Designing an antibody Fv against the RNA-binding protein KhpA

The starting design is an antibody Fv that lays its CDR-H3 loop along a strand of the RNA-binding protein KhpA from Deinococci, with neighbouring heavy- and light-chain loops gathered around it. All structures here are predicted, and each outcome comes from comparing computed interfaces, with nothing measured.

Target: MVVELVTYIAQNLVADPDRLEVEAREGGRGLTINIRCAKGDAGRIIGRGGRTINSIRTLARAAAEGHERVEVQLVDA

Starting design: VH: EVQLVESGGGLVQPGGSLRLSCAASGFTFSYYAMNWVRQAPGKGLEWVSYISKNGGSTYYADSVKGRFTISRDNAKNSLYLQMNSLRAEDTAVYYCARNHFIIIGPRTARTFDYWGQGTLVTVSS VL: DIVMTQSPLSLPVTPGEPASISCRSSQSLLGSNGRNYLDWYLQKPGQSPQLLIYLASRRFSGVPDRFSGSGSGTDFTLKISRVEAEDVGVYYCMQHVTLYTFGQGTRLEIK

Here is the predicted structure of the unmutated complex.
């Protein structure tokens, strides 16, 4: 399941998993996965030059296997 | 587009049985926990039963424990409610409702994000 | 068991005016993660319920911004900044800390 994959990855990247929130939203543009975290954890999810969050996006889209359009966003709490 | 369509309601005598179905489409059914919620005519909402996404966990309101059984068939994108030993107070519109997928720390929130149109069950002599 | 109490039970409102609905729980709905496990639903006449607000203050997709939720612990409020005719219906709060409990509903009517 795409959202569980994103949750698992994010849980292993953050320092404070108790404040981690992962939400799936479905709409006309497909599946949107919103990640919220403690303020100090945003850099861990984004990574240098956005490399980490782009890797998460790549894995999420691969796990969807073309069945749905998938977006992954880091959002303010 | 998320759709939930209930069926199987009707008129049944006290002590009788009825099986409700809810057909899901427009989303990956096996990713979501599902619920039945009922509303007696002119009354408020009452949660009836919960089933986890894989069917491994079920919960029931005290008013229906031992009489109702929730089940699902993920291959058929279908949710079911088997209702036995029906009573007049079970008369209601029965809705299927999907739990929103949101994880917050170690906990899953259990908001009902989409509801079906409902099916009427009337228990009367 | 958590008891959910709404007030008022009936709320006549003039279009364009604000409305406020209270929901009170017998036990705290605040989790250790700082989230309140309280939702608001609207059932328009002849329709099934629809989600408005979840986790006390978050608007669900497609819900107009004139709807807002607030509160924490045991006291929660749903506000409509300017009531429109399409807002008519019965509003329910619901807790999801221990299984599920709905409030008894607040009927909003245009007077």
């Amino acid at each position: 399941m795409v959202v569980e994959l994103v949750t698992y990855i994010a849980q292993n990247l953050v320092a404070d998993p108790d404040r981690l929130e992962v939400e799936a939203r479905e709409g006309g543009r497909g599946l949107t996965i919103n990640i919220r975290c403690a303020k100090g954890d945003a850099g861990r999810i984004i990574g240098r030059g956005g490399r980490t969050i782009n890797s998460i996006r790549t894995l999420a889209r691969a796990a969807a296997e073309g069945h749905e359009r998938v977006e992954v966003q880091l959002v303010d709490a | 587009e998320v759709q939930l369509v209930e069926s199987g309601g009707g008129l049944v005598q006290p002590g009788g049985s009825l099986r409700l179905s809810c057909a899901a489409s427009g989303f990956t059914f096996s990713y979501y926990a599902m619920n039945w919620v009922r509303q007696a005519p002119g009354k408020g909402l009452e949660w009836v039963s919960y089933i986890s996404k894989n069917g491994g966990s079920t919960y029931y309101a005290d008013s229906v424990k031992g009489r109702f059984t929730i089940s699902r068939d993920n291959a058929k994108n279908s949710l079911y409610l088997q209702m036995n030993s029906l009573r007049a107070e079970d008369t209601a519109v029965y809705y299927c409702a999907r739990n929103h997928f949101i994880i917050i720390g170690p906990r899953t929130a259990r908001t009902f994000d989409y509801w079906g149109q409902g099916t009427l069950v009337t228990v009367s002599s | 068991d958590i008891v959910m109490t709404q007030s008022p039970l009936s709320l006549p409102v003039t279009p364009g005016e604000p409305a406020s609905i209270s929901c009170r729980s017998s036990q705290s709905l605040l989790g250790s993660n700082g989230r309140n496990y309280l939702d608001w639903y609207l059932q328009k006449p002849g329709q099934s319920p629809q989600l408005l607000i979840y986790l006390a203050s978050r608007r669900f997709s497609g819900v107009p911004d004139r709807f807002s939720g607030s509160g924490s612990g045991t006291d929660f409020t749903l506000k409509i900044s300017r009531v429109e005719a399409e807002d008519v219906g019965v509003y329910y709060c619901m807790q999801h800390v221990t299984l599920y409990t709905f409030g008894q509903g607040t009927r909003l009517e245009i007077k």

Binder residues carry H: for the heavy chain or L: for the light chain, and residues without a prefix belong to the target. Numbering runs sequentially along each chain and follows no antibody scheme.

At the start, H:F101, H:I103 and H:G105 form main-chain hydrogen bonds with target A24, V22 and L20, respectively. The target strand is rich in glutamate: E21 meets L:R35 and L:R58, E23 meets H:H100 and L:Y54, and E26 meets H:Y32 and H:R98. On a nearby helix, E4 pairs with H:K53. Each design below is made from, and compared with, the best one so far, called the parent sequence.

1. Q: What happens when H:I103P puts a proline into CDR-H3? A: The modelled interaction gets much weaker, and the mutation is dropped. The isoleucine rests against T7 on the target helix while its backbone hydrogen-bonds to that of V22. With proline, the Fv has no reliable predicted placement. Proline lacks an amide hydrogen and restricts the backbone, so it probably disrupts the pairing between loop and strand.

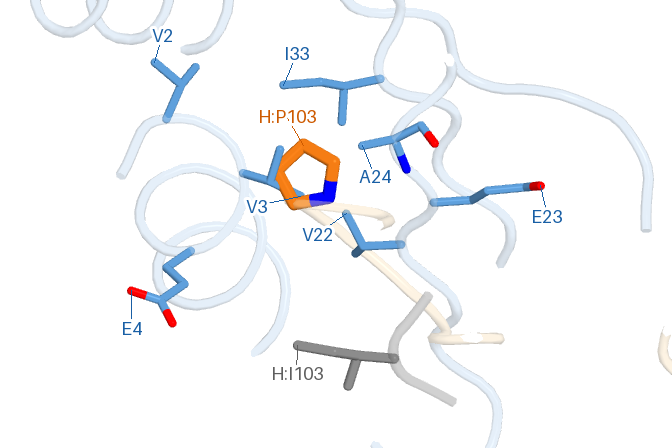
H:I103P is laid onto the earlier design's pose near target V3, V22 and A24, with the old side chain gray, the new one orange and target residues blue. Dashes in these pictures mark polar contacts in a single prediction; the text follows the consensus of the predictions, so the two can differ.

2. Q: How do H:I102V and H:R107S, both in CDR-H3, fare together? A: They weaken the modelled interaction, so the parent sequence stays. H:I102 touches E21 and E23, whereas the shorter valine reaches only E23. Neither arginine nor serine at H:107 holds a steady contact with the target. Elsewhere, H:T28 gains a hydrogen bond to E26, but H:R98 loses its salt bridge to E26 and H:F101 its packing against V3 and A24. These losses may explain the result, though this pair cannot show which mutation causes them.

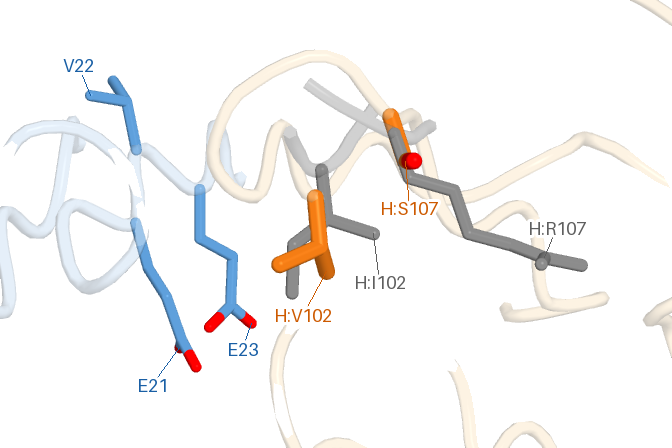
The design with H:I102V and H:R107S is shown at target E21, V22 and E23.

3. Q: What does H:Y31D do in CDR-H1? A: It makes the modelled interaction weaker and is not kept. The tyrosine lies against M1 at the target's N-terminus, and the aspartate design cannot be placed with confidence. A plausible reading is that a short carboxylate gives up the ring's packing surface while bringing negative charge to an already acidic site.

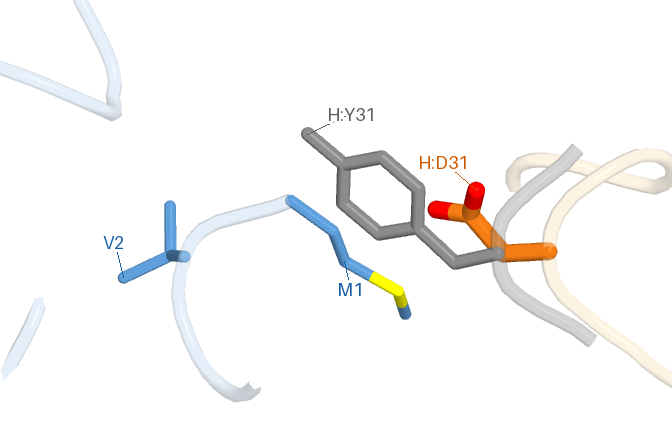
H:Y31D appears beside target M1 and V2.

4. Q: What follows from H:H100N in CDR-H3? A: A weaker modelled interaction follows, and histidine stays. H:H100 both hydrogen-bonds to E23 and packs against it. Asparagine can also donate a hydrogen bond, but it may lack the reach and surface of the ring. Its predicted pose is too uncertain to show which contacts survive.

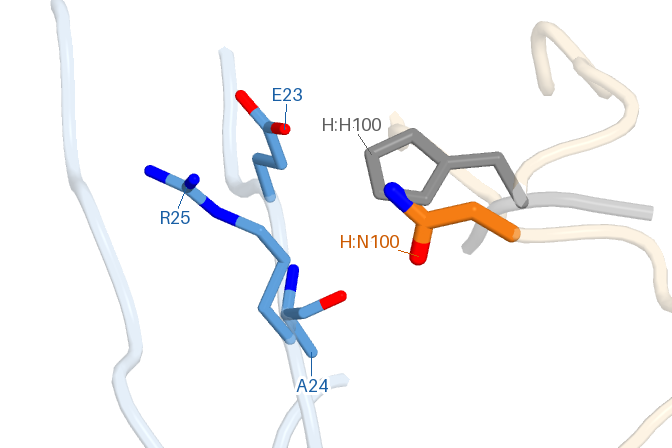
H:H100N is drawn with target E23, A24 and R25.

5. Q: How does the interface respond to L:R58L in CDR-L2? A: The modelled interaction becomes far weaker, leaving the parent sequence unchanged. The arginine forms a salt bridge with E21, although it also sits near the like charge of target R36. Leucine can make neither interaction, and no dependable pose emerges. The attraction to E21 appears to outweigh any repulsion from R36.

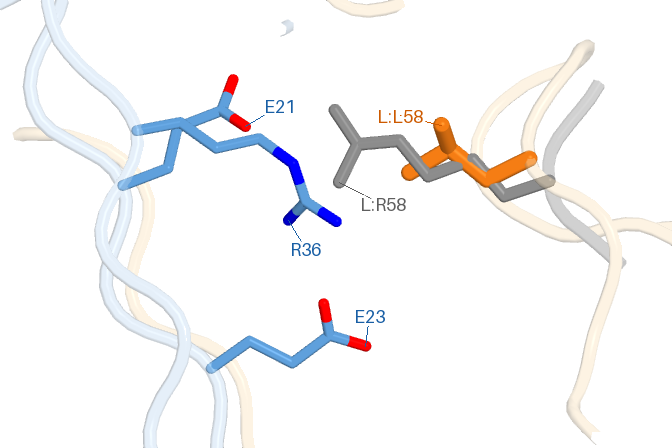
L:R58L is shown with target E21, E23 and R36.

6. Q: What is the effect of H:Y32W in CDR-H1? A: The modelled interaction gets stronger, and this design becomes the parent sequence. Tyrosine contacts only E26, through packing and a hydrogen bond. Tryptophan keeps both and extends over A24 and R25, so broader coverage of the strand is the likely benefit. Around it, H:F27 now packs against E26 and H:T28 hydrogen-bonds to it. H:R98 trades its E26 salt bridge for a hydrogen bond to that residue's backbone, and H:I102 loses touch with E21.

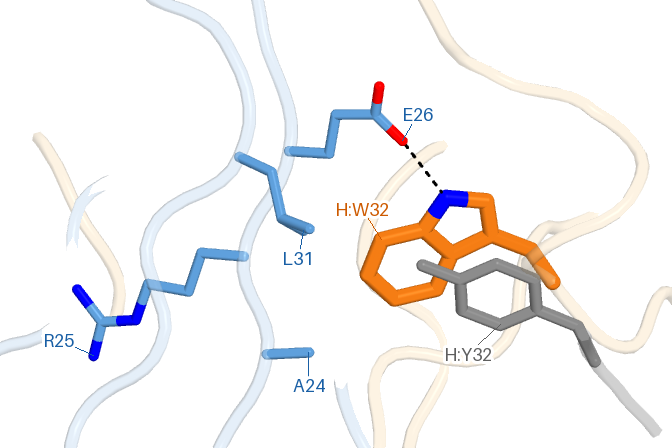
H:Y32W appears with target A24, R25, E26 and L31.

7. Q: What about H:W32V at the same position? A: This mutation weakens the modelled interaction, so tryptophan remains. Valine makes no lasting target contact where the indole covers A24, R25 and E26. The hydrogen bonds from H:T28 and H:R98 to E26 also disappear, although H:I102 regains E21. A large ring here seems both to touch the strand and to support its neighbours' contacts.

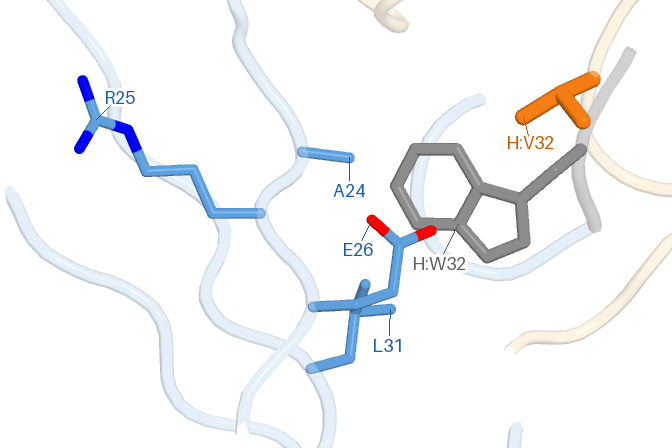
H:W32V is drawn with target A24, R25, E26 and L31.

8. Q: How does H:P106K in CDR-H3 turn out? A: The result is a stronger modelled interaction, and the lysine is carried forward. Proline only grazes D18, and lysine has no steady partner on the target, so the contacts do not explain the gain. A freer loop backbone or extra positive charge near an acidic surface might contribute.

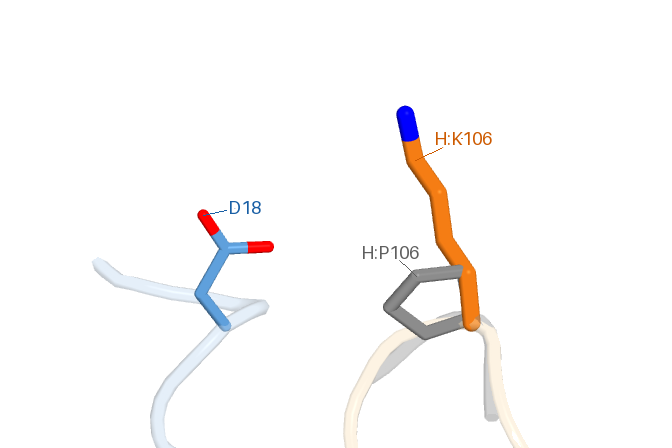
H:P106K is shown with target D18.

9. Q: What comes of combining H:T28H in CDR-H1 with H:I102R in CDR-H3? A: The modelled interaction weakens sharply, and neither mutation is kept. Histidine preserves threonine's hydrogen bonds to E26 and adds packing there. Arginine still lies against E23 and adds salt bridges to E21 and E23. However, H:H100 and L:Y54 stop packing against E23, and L:Y54 loses its hydrogen bond to it. The long arginine may displace these established partners, but the mutations are not tested separately. New salt bridges evidently do not guarantee a better prediction.

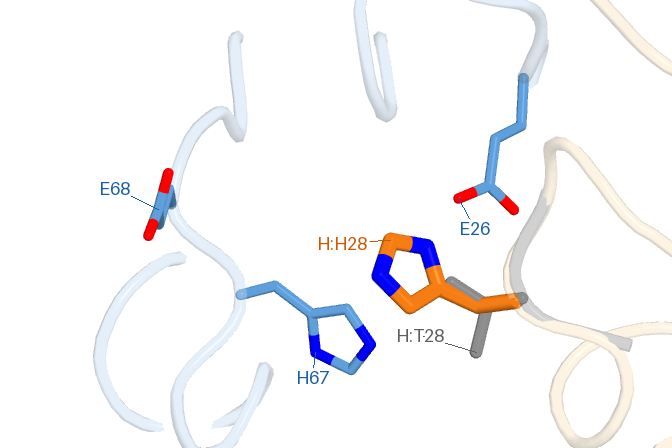
H:T28H appears near target E26, H67 and E68.

10. Q: What do H:G26Q in CDR-H1 and H:I102P in CDR-H3 do together? A: They leave the modelled interaction much weaker, and both are discarded. In the parent sequence, the glycine just brushes target G27 and G28, and the isoleucine rests on E23. The new design yields no trustworthy pose. Proline may distort the stretch of CDR-H3 that pairs with the strand, though a cost from replacing the flexible glycine cannot be excluded.

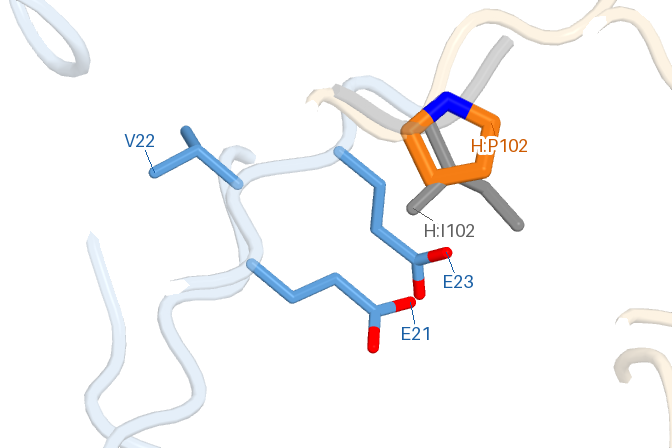
H:I102P is drawn with target E21, V22 and E23.

11. Q: How does H:W32Y in CDR-H1 fare alongside H:K53Y in CDR-H2? A: With this pair the modelled interaction gets weaker, so the parent sequence stands. H:Y32 holds E26 but gives up A24 and R25. H:F27 and H:R98 lose their E26 contacts, while H:I102 recovers E21. At H:53, packing against M1 and a salt bridge to E4 give way to a hydrogen bond to E4. Undoing the gain of design 6 probably accounts for some of the decline, and the share due to H:K53Y is unknown.

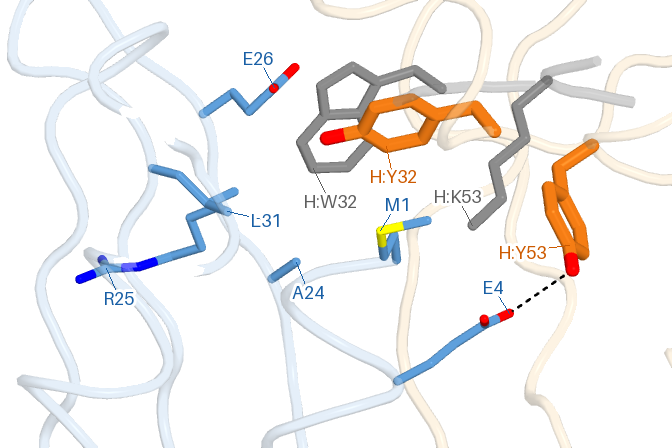
H:W32Y and H:K53Y are shown with target M1, E4, A24, R25 and E26.

12. Q: What happens with H:F101W and H:I104P, both in CDR-H3? A: A far weaker modelled interaction results, and neither goes forward. Tryptophan retains phenylalanine's contacts with V3 and A24, including the main-chain hydrogen bond, and also reaches M1 and E4. Proline merely skims L20 and E21, where isoleucine packs against E21, and L:Y54 loses its packing on E23. Proline in the strand-pairing segment is again a reasonable suspect, but the bulkier ring could also contribute.

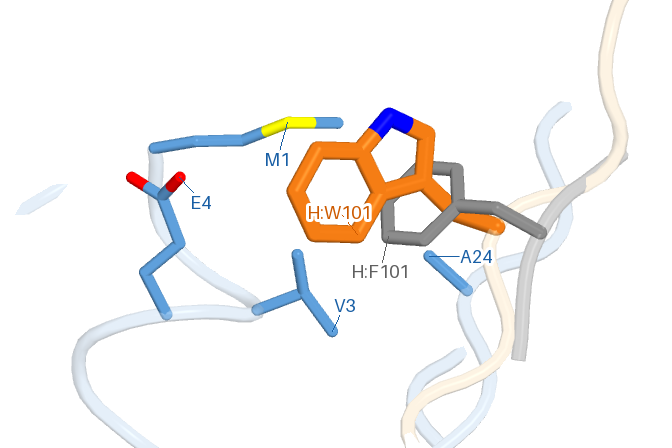
H:F101W appears among target M1, V3, E4 and A24.

13. Q: What does H:I102V do on its own? A: The modelled interaction stays about the same, and the parent sequence keeps isoleucine. Either side chain packs against E23, and L:S61 gains a hydrogen bond to R25 with no clear benefit. Isoleucine's extra methyl group seems dispensable here. This casts some suspicion on H:R107S in design 2, although that parent sequence differs and its isoleucine also touches E21.

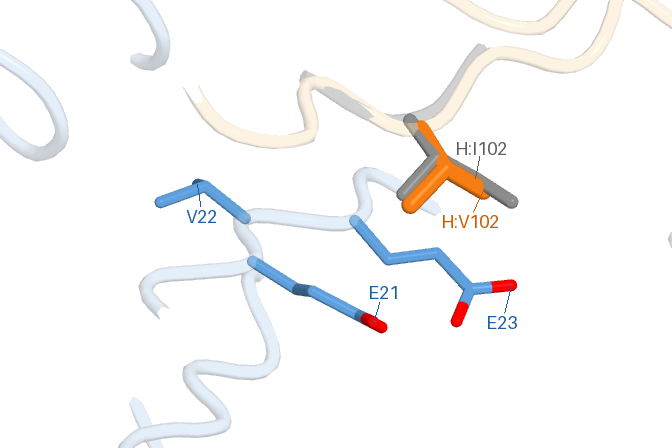
H:I102V is drawn with target E21, V22 and E23.

14. Q: What is the effect of H:A33S in CDR-H1 with L:R35K in CDR-L1? A: Together they strengthen the modelled interaction, and both enter the parent sequence. Neither alanine nor serine at H:33 engages the target steadily, and lysine keeps the salt bridge that arginine makes with E21. The only other contact change is that H:K53 no longer packs against M1. The contacts offer no clear explanation, and neither mutation can be credited alone.

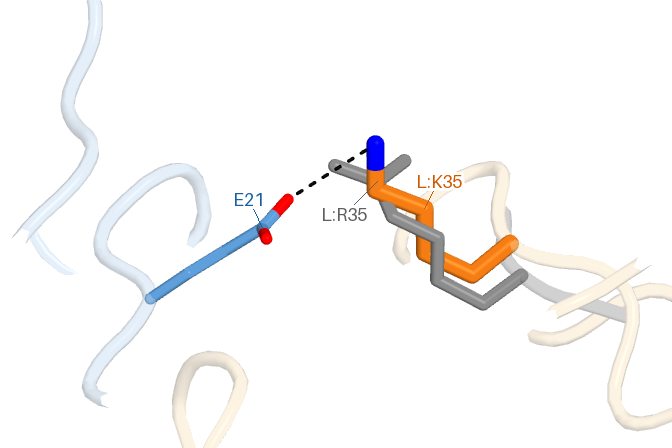
L:R35K is shown beside target E21.

15. Q: How does H:I102V fare when paired with L:F60Y in CDR-L2? A: The modelled interaction grows stronger, and both mutations are adopted. Valine keeps the contact with E23, while tyrosine settles against R25, where phenylalanine has no steady contact. H:Y31 gains packing against V2, and H:F101 loses its main-chain hydrogen bond to A24. Since valine alone makes little difference in design 13, tyrosine is the likelier source of the gain, though it is not tested alone.

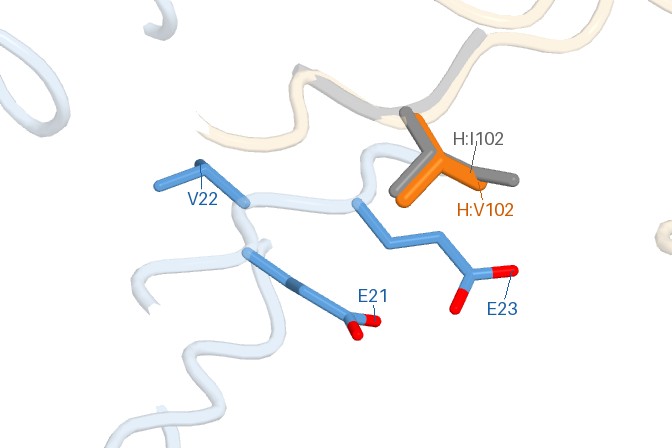
H:I102V appears alongside target E21, V22 and E23.

16. Q: What follows from H:T28L in CDR-H1 together with H:V102I in CDR-H3? A: The modelled interaction gets weaker, and the parent sequence is retained. Leucine keeps the backbone hydrogen bond to E26 and touches G66 and H67, but lacks the hydroxyl with which threonine also bonds to E26. Isoleucine rests on E23 as valine does. H:Y31 gains contact with target H67, and H:F101 recovers its main-chain bond to A24. Because isoleucine and valine behave alike in design 13, the loss of threonine is the more probable cause.

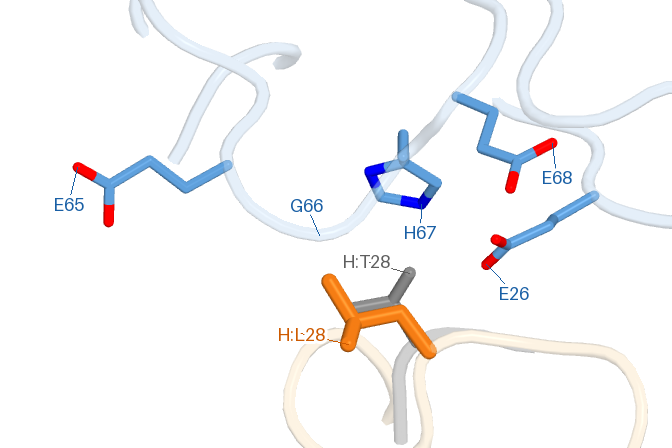
H:T28L is drawn with target E26, G66 and H67.

The best design overall is design 15, whose modelled interaction is much stronger than that of the start. It carries H:Y32W, H:A33S, H:I102V, H:P106K, L:R35K and L:F60Y, and its interface is predicted with confidence.

Final design: VH: EVQLVESGGGLVQPGGSLRLSCAASGFTFSYWSMNWVRQAPGKGLEWVSYISKNGGSTYYADSVKGRFTISRDNAKNSLYLQMNSLRAEDTAVYYCARNHFVIIGKRTARTFDYWGQGTLVTVSS VL: DIVMTQSPLSLPVTPGEPASISCRSSQSLLGSNGKNYLDWYLQKPGQSPQLLIYLASRRYSGVPDRFSGSGSGTDFTLKISRVEAEDVGVYYCMQHVTLYTFGQGTRLEIK

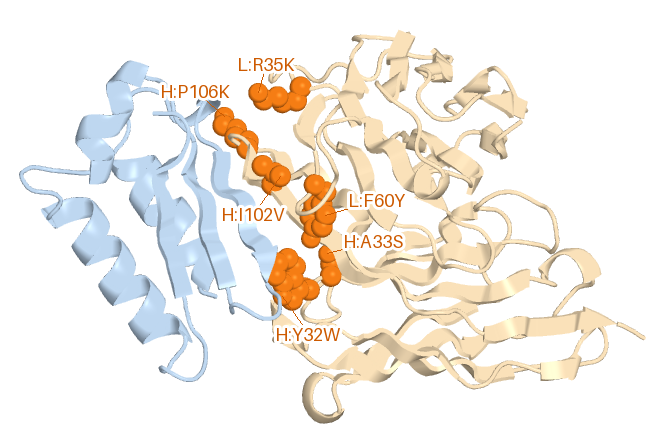
The whole final complex shows the target in pale blue and the binder in pale orange, with side chains that differ from the start as orange spheres.

Against this target, the predictions favor a CDR-H3 that runs along the strand, with main-chain hydrogen bonds from H:I103 to V22 and from H:G105 to L20. Nonpolar side chains line this segment: H:F101 against V3 and A24, valine or isoleucine at H:102 against E23, H:I103 against T7 and H:I104 against E21.

Around that core, the favored designs give each glutamate suitable partners. Positive side chains at L:35 and L:58 meet E21, and H:K53 meets E4. The hydrogen-bonding rings of H:H100 and L:Y54 hold E23, and the hydroxyl of H:T28 reaches E26. Aromatic residues cover the flanks, with tryptophan preferred at H:32, and tyrosines at H:31 near the N-terminus and at L:60 against R25. Lysine is favored over proline at H:106 despite having no steady contact.

The predictions argue against proline at H:103, and probably at H:102 and H:104, where it is tested only in pairs. They also disfavor aspartate at H:31, a small side chain at H:32, asparagine at H:100 and loss of the positive charge at L:58. With less certainty, they warn against leucine at H:28 and arginine at H:102, where new contacts arrive along with the loss of established ones around E26 and E23.